# Mutating a nanobody against SDH assembly factor 2

The target is SDH assembly factor 2 from Panagrolaimomorpha.

Target sequence: MIAMQLRGVVNLTTKLAGRTFSAAGTAGRNNIEEQRSRLLYQSKKRGILENDIIIGGFAEKTLPFLNQEQLDAYDRIINGGHMEWDLFYYVSGKKAAPKDLQDCSVFQIMVQYANEKKQ

Starting nanobody, numbered sequentially along the chain: QVQLQESGGGLVQPGGSLRLSCAASGFTSDLYSMSWVRQAPGEGREWVSGIRLIDDATDYADSVKGRFTIARDNVKNTLYLLMDSLKSDDTAVYYCAKSLIGLDMSDLSDMSSWGQGTQVTVSS

Here is the predicted structure of the unmutated complex.
Amino acid sequence: MIAMQLRGVVNLTTKLAGRTFSAAGTAGRNNIEEQRSRLLYQSKKRGILENDIIIGGFAEKTLPFLNQEQLDAYDRIINGGHMEWDLFYYVSGKKAAPKDLQDCSVFQIMVQYANEKKQ
Amino acid sequence: QVQLQESGGGLVQPGGSLRLSCAASGFTSDLYSMSWVRQAPGEGREWVSGIRLIDDATDYADSVKGRFTIARDNVKNTLYLLMDSLKSDDTAVYYCAKSLIGLDMSDLSDMSSWGQGTQVTVSS
């Protein structure tokens, strides 16, 4: 009985402690920069060489210019559960992308980047 | 598919002015820069000026600073180059082109969707 109560209280305080590291304004700036850094890393380590080059190259050049909404959209593209070969085929234009990707402006720019790098 | 078409070139005397236009279609995002590039007879292409569509940040080659102004009309999807104090060295075919945001807007190898160009001739 005592061990369960102490464990429960410790788990609650541990879960809550991380949310208060920064002031709201400072936290907002740090969160977007942390997201950019994470996305750059994830873009360069895709798991197939073609995507490491194409998606990694796109990220290096464009992530600094994306606003929060565009970063969230990019996050959904590269972390949205697509198989890596499907994502390659979508970005390279070899397979029709799902409608939601086709309508996404960040995805459209990724496709154009991939097309321009073929030269 | 982005398509670009230049117009507004012509013959002008030194010290004169011209306004070039670039009609653009097919843009679906503001994650681009647009540039003016010129090619004098027998020369390679030279970047003249560019504008970033997301924030209208502009840049100019040193040879045209203070004389040329790049501008755009978001409603008409038209890029302009206002050229003042024209010199014989400004004689060239003028092209517009686009590049992805984040790429060097002055790097010709990063540009695509070139138009056919419009001739500007500065002659006394």

Every structure and every gain, loss or neutral effect described here is computed rather than measured.

## Step 1: Ser29Ile + Asp30Ser

In the binder's CDR1 loop, Ser29 rests against target Ile109, and Asp30 grazes target Gln70. Mutating both is computed to be unfavorable, so the starting design stays.

The variant cannot be placed reliably on the target. A bulkier side chain or the lost charge may disturb the loop, but the two effects cannot be separated.

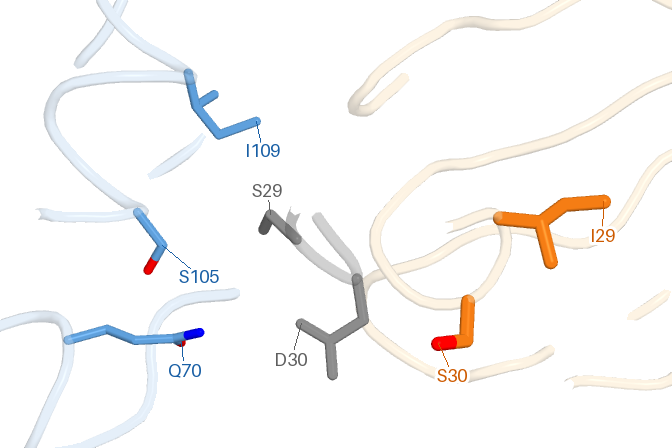
Ser29Ile + Asp30Ser laid onto the earlier pose, with old side chains in gray, new ones in orange, and target Gln70, Ser105 and Ile109 in blue. Each close-up shows one of several predicted models, with close polar atoms joined by dashes; the text follows the consensus of the predictions, so the two can differ.

## Step 2: Arg52Phe + Lys98Leu

Two positive binder residues become hydrophobic: Arg52 in CDR2, which brushes target Phe65, and Lys98 in CDR3, which brushes target Gln112. The pair ranks worse and is dropped.

No dependable binding geometry emerges. Either position may need its long, polar side chain, even though the original contacts are light.

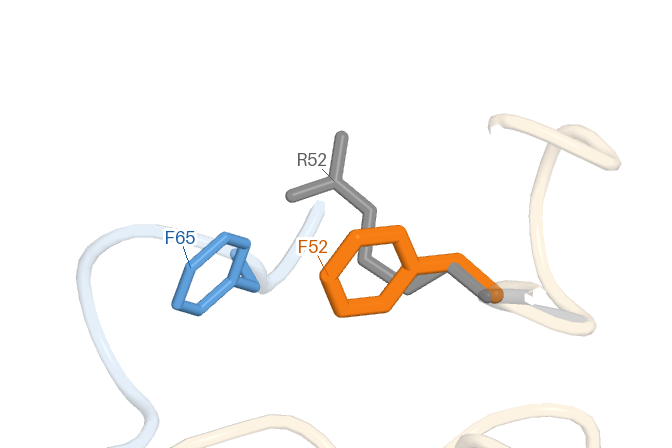
Arg52Phe laid onto the earlier pose, beside target Phe65.

## Step 3: Ile54Val

Binder Ile54, in CDR2, makes marginal contact with target Phe65, and valine shortens it by one carbon. The modelled interface improves, making this the best design so far.

Val54 meets Phe65 just as lightly, so the contacts do not explain the gain.

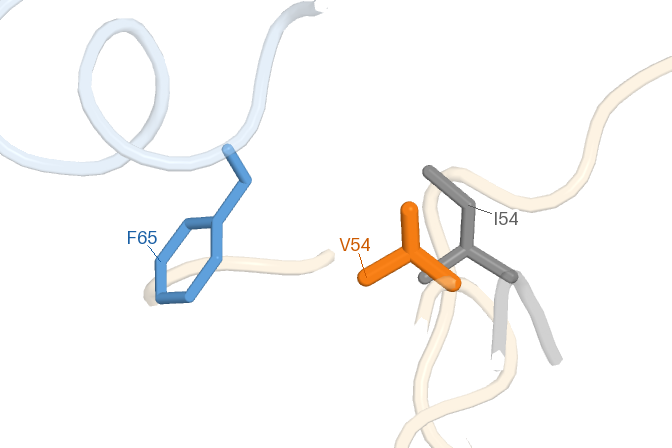
Ile54Val next to target Phe65.

## Step 4: Met111Ile

Binder Met111 lies in CDR3 and has no persistent contact with the target. Isoleucine here is computed to be neutral and is not kept.

Ile111 finds no steady partner either, which probably explains the indifference.

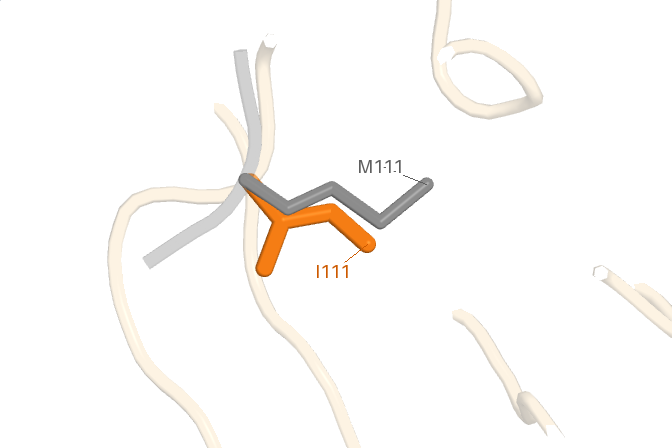
Met111Ile, with no target residue close enough to draw.

## Step 5: Arg52Ser + Leu103Asp

In the best design so far, binder Arg52 lies against target Phe65, and Leu103 in CDR3 against target Lys61. The double mutation is predicted to diminish binding sharply and is discarded.

The variant's placement is uncertain. Aspartate might seem a natural partner for lysine, but much of a lysine side chain is hydrocarbon, which leucine can cover. Both mutations plausibly remove useful packing.

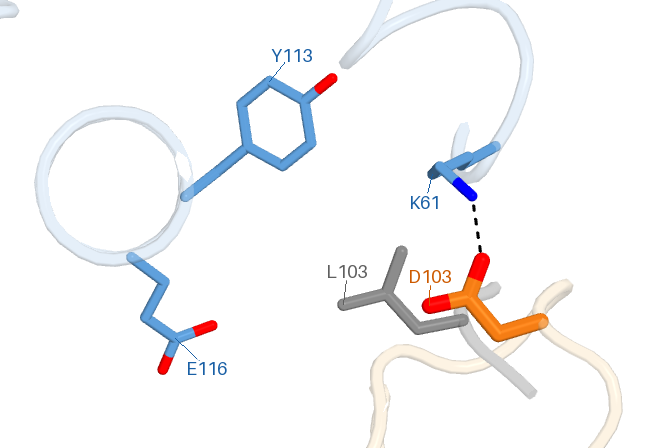
Leu103Asp with target Lys61, Tyr113 and Glu116.

## Step 6: Ser99Thr + Leu100Ile

In CDR3, binder Ser99 has no stable target contact, while Leu100 sits against Ile109, Gln112, Tyr113 and Glu116 on a target helix. The variant is superior by the score, and both mutations join Val54 in the best design so far.

Thr99 still lacks a steady partner, and Ile100 keeps the leucine's contacts except Glu116. Elsewhere, binder Leu103 now reaches target Tyr113, and binder Ser112 forms a hydrogen bond with target Gln112. Both new side chains branch close to the backbone and may settle the loop into a better shape, though neither can be credited alone.

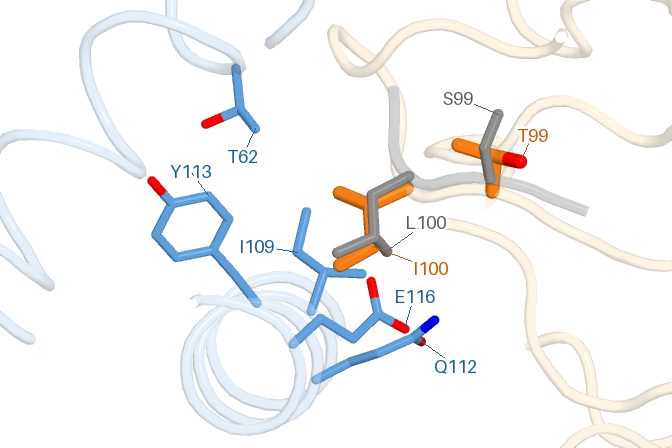
Ser99Thr + Leu100Ile with target Thr62, Ile109, Gln112, Tyr113 and Glu116.

## Step 7: Ser112Asn

Asparagine replaces binder Ser112, the CDR3 residue hydrogen-bonded to target Gln112. The design ranks about the same, so serine stays.

Asn112 bonds to both Gln112 and Glu116 of the target. An added hydrogen bond may bring little because the groups involved must give up bonds to water.

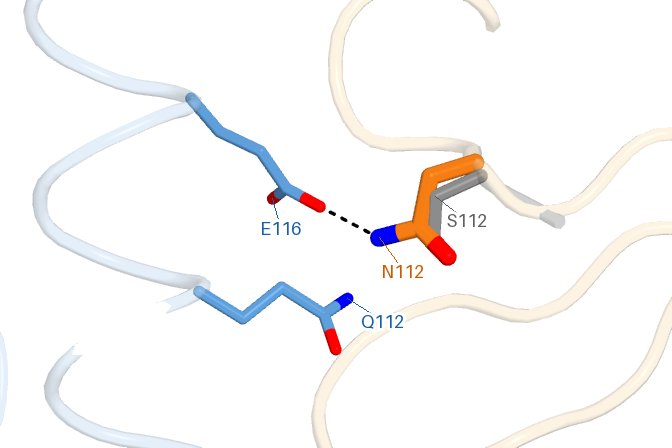
Ser112Asn with target Gln112 and Glu116.

## Step 8: Ile100Tyr

Binder Ile100, nestled against target Ile109, Gln112 and Tyr113, becomes a tyrosine. The modelled interface deteriorates greatly, and isoleucine is retained.

The variant has no trustworthy pose. A site that accepts leucine and isoleucine is probably too tight for a long, rigid aromatic side chain.

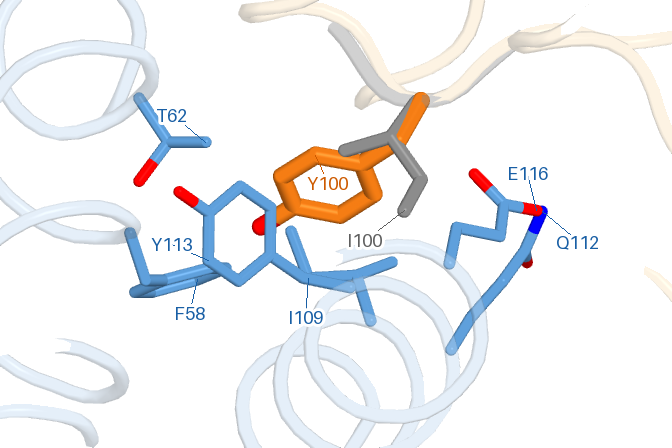
Ile100Tyr laid onto the earlier pose, among target Phe58, Thr62, Ile109, Gln112, Tyr113 and Glu116.

## Step 9: Ser112Ala

This mutation removes the hydroxyl from binder Ser112, a hydrogen-bond partner of target Gln112. Predicted binding is essentially unchanged, and the mutation is not carried forward.

Ala112 simply leans on Gln112. Binder Asp30 gains a hydrogen bond to target Gln70, and binder Leu31 trades target Leu66 for Ser105 and Val106. Hydrogen bonds from binder Thr28 to target Gln108 and from binder Lys98 to target Gln112 disappear. These changes may cancel, and the serine's bond appears dispensable.

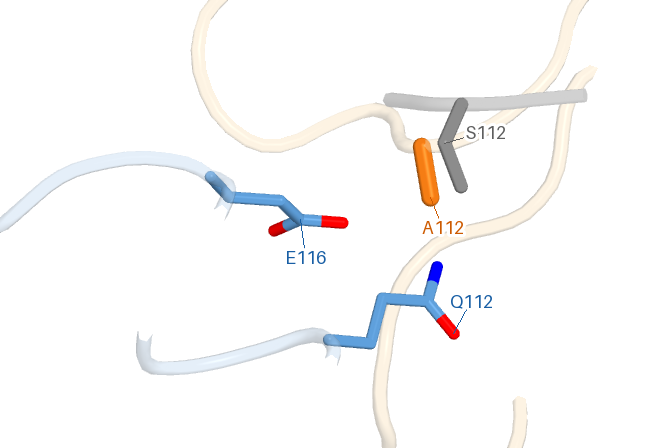
Ser112Ala with target Gln112 and Glu116.

## Step 10: Val54Ile + Gly102Trp

Binder Val54, now without a steady target contact, reverts to isoleucine, while Gly102 in CDR3, which skims target Lys61 and Phe65, becomes tryptophan. This combination ranks far worse and is rejected.

Its contacts cannot be assigned with confidence. The reversion undoes an earlier gain, and tryptophan may also crowd the target or block a backbone turn that glycine allows.

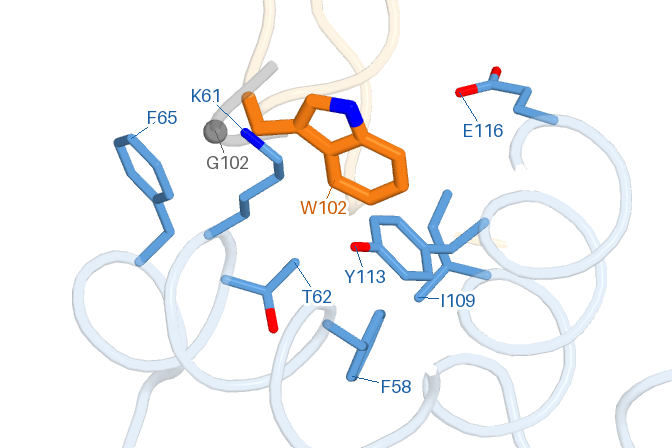
Gly102Trp among target residues including Lys61, Thr62, Phe65 and Tyr113.

## Step 11: Ile100Leu + Asp110Asn

Binder Ile100 contacts target Ile109, Gln112 and Tyr113, while Asp110 in CDR3 sits near the similarly negative target Glu116. Restoring leucine and neutralizing the aspartate is computed to be unfavorable, so neither is kept.

Leu100 touches Glu116 in place of Tyr113, binder Leu103 also loses Tyr113, and Asn110 only grazes Glu116. Lost packing on Tyr113 may outweigh any relief of repulsion. That agrees with step 6, although the aspartate could have value of its own.

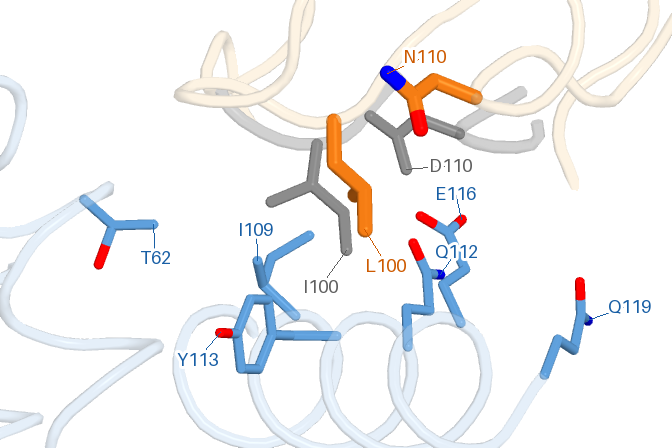
Ile100Leu + Asp110Asn with target residues including Ile109, Gln112, Tyr113 and Glu116.

## Step 12: Thr58Ile

Binder Thr58, in CDR2, makes no lasting contact with the target. The isoleucine variant is level by the score, and threonine remains.

The pose shifts, but Ile58 also has no steady partner, so its extra hydrophobic surface presumably goes unused.

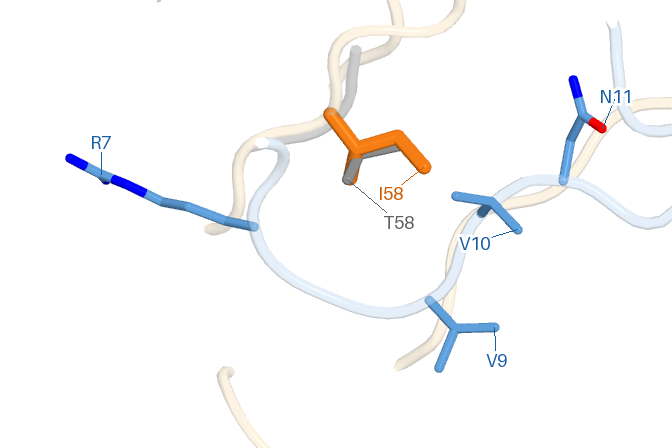
Thr58Ile with the old binder laid onto the new pose, near target Arg7, Val9, Val10 and Asn11.

## Step 13: Leu31Val

In CDR1, binder Leu31 spans target Leu66, Gln70 and Ile109. Shortening it to valine is predicted to diminish binding, and leucine stays.

Val31 touches target Ser105 and Ile109 but misses Leu66 and Gln70, and binder Thr28 loses its hydrogen bond to target Gln108. Valine probably fills this part of the surface less fully.

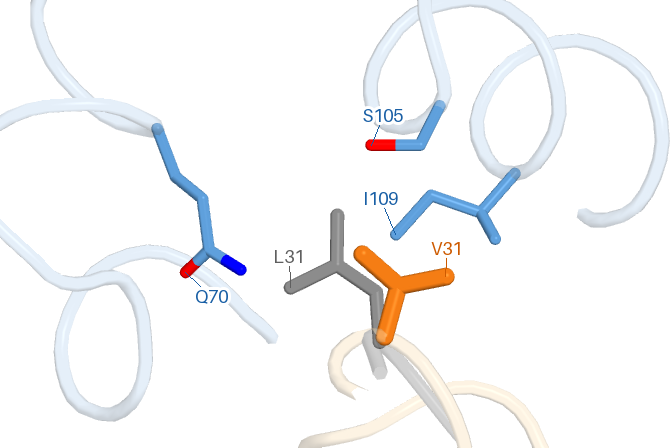
Leu31Val with the old binder laid onto the new pose, beside target Gln70, Ser105 and Ile109.

## Step 14: Tyr32Gln

Glutamine replaces binder Tyr32, a CDR1 residue lying against target Ile109. The result is far inferior by the score and is set aside.

Gln32 keeps the Ile109 contact and hydrogen-bonds to target Gln112, while binder Phe27 meets target Ser105. However, binder Arg52 leaves target Phe65, and binder Thr28 and Lys98 lose their bonds to target Gln108 and Gln112. The aromatic ring may brace the surrounding loops in a way that a flexible amide cannot.

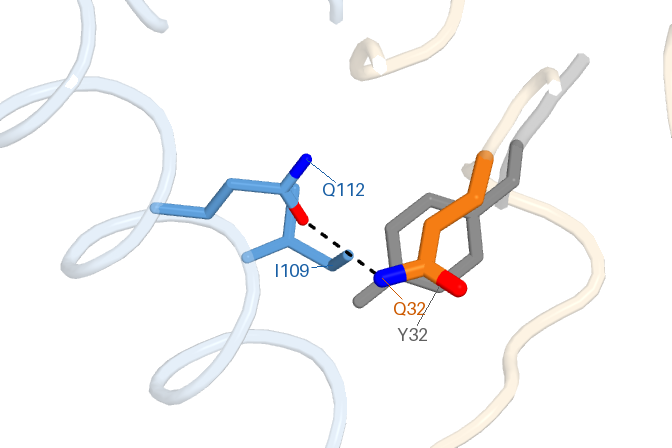
Tyr32Gln with target Ile109 and Gln112.

## Step 15: Ser29Leu

Binder Ser29 in CDR1 now only brushes target Ser105. Leucine here is predicted to boost binding strongly, and it is carried forward.

Leu29 has no steady target contact. Binder Leu31 gains target Ser105 while leaving Leu66 and Gln70, and the bond from binder Thr28 to target Gln108 is lost. These contacts do not explain so large a gain, though leucine might stabilize CDR1 from within. The isoleucine of step 1 has a different shape and comes paired with Asp30Ser in an earlier design, so the two results need not conflict.

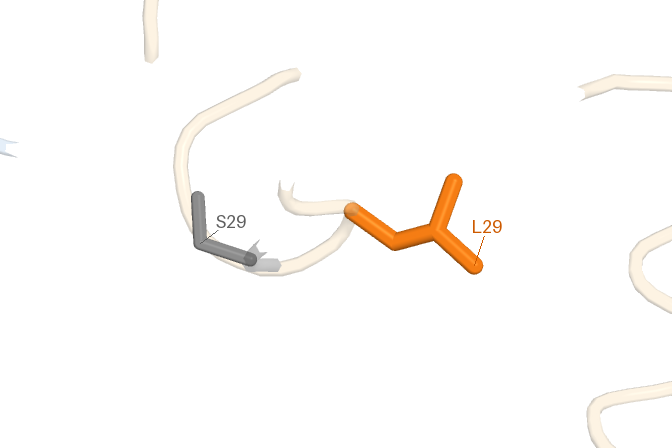
Ser29Leu with the old binder laid onto the new pose and no target residue close enough to draw.

## The resulting design

The best design overall carries Ser29Leu + Ile54Val + Ser99Thr + Leu100Ile. It ranks far better than the starting nanobody, and its interface is predicted with confidence.

Final sequence: QVQLQESGGGLVQPGGSLRLSCAASGFTLDLYSMSWVRQAPGEGREWVSGIRLVDDATDYADSVKGRFTIARDNVKNTLYLLMDSLKSDDTAVYYCAKTIIGLDMSDLSDMSSWGQGTQVTVSS

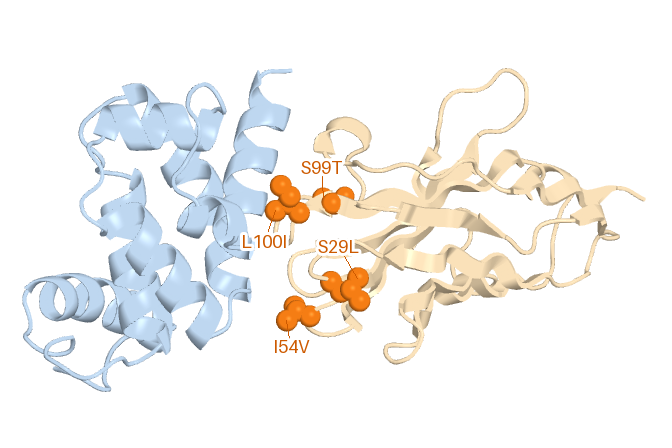
The whole final complex, with the target in pale blue, the binder in pale orange and the mutated side chains as orange spheres.

## What this target wants from a binder

The predictions favor hydrophobic side chains of moderate size in CDR3. Binder Ile100 covers target Gln112 and Tyr113, Ile101 covers target Thr62 and Phe65, and Leu103 bridges target Lys61 and Tyr113. In CDR1, they favor leucine over valine at position 31 and an aromatic tyrosine over glutamine at 32, both against target Ile109. They also favor binder Leu29 and Val54, and Thr99 together with Ile100, perhaps through loop shape.

Polar residues complete the modelled interface. Binder Asp30 hydrogen-bonds to target Gln70, binder Tyr32 and Ser112 bond to target Gln112, and binder Arg52 lies against target Phe65. Binder Asp110 forms a salt bridge with target Lys117 despite the nearby Glu116. The mutations tried at binder positions 58, 111 and 112 make little difference.

The predictions argue against tyrosine at binder position 100 and against trimming Leu31 or Tyr32. On the weaker evidence of paired mutations, they also discourage bulk at Gly102, a negative charge at Leu103 and replacing Arg52. Overall, they favor a close fit of shapes over extra hydrogen bonds.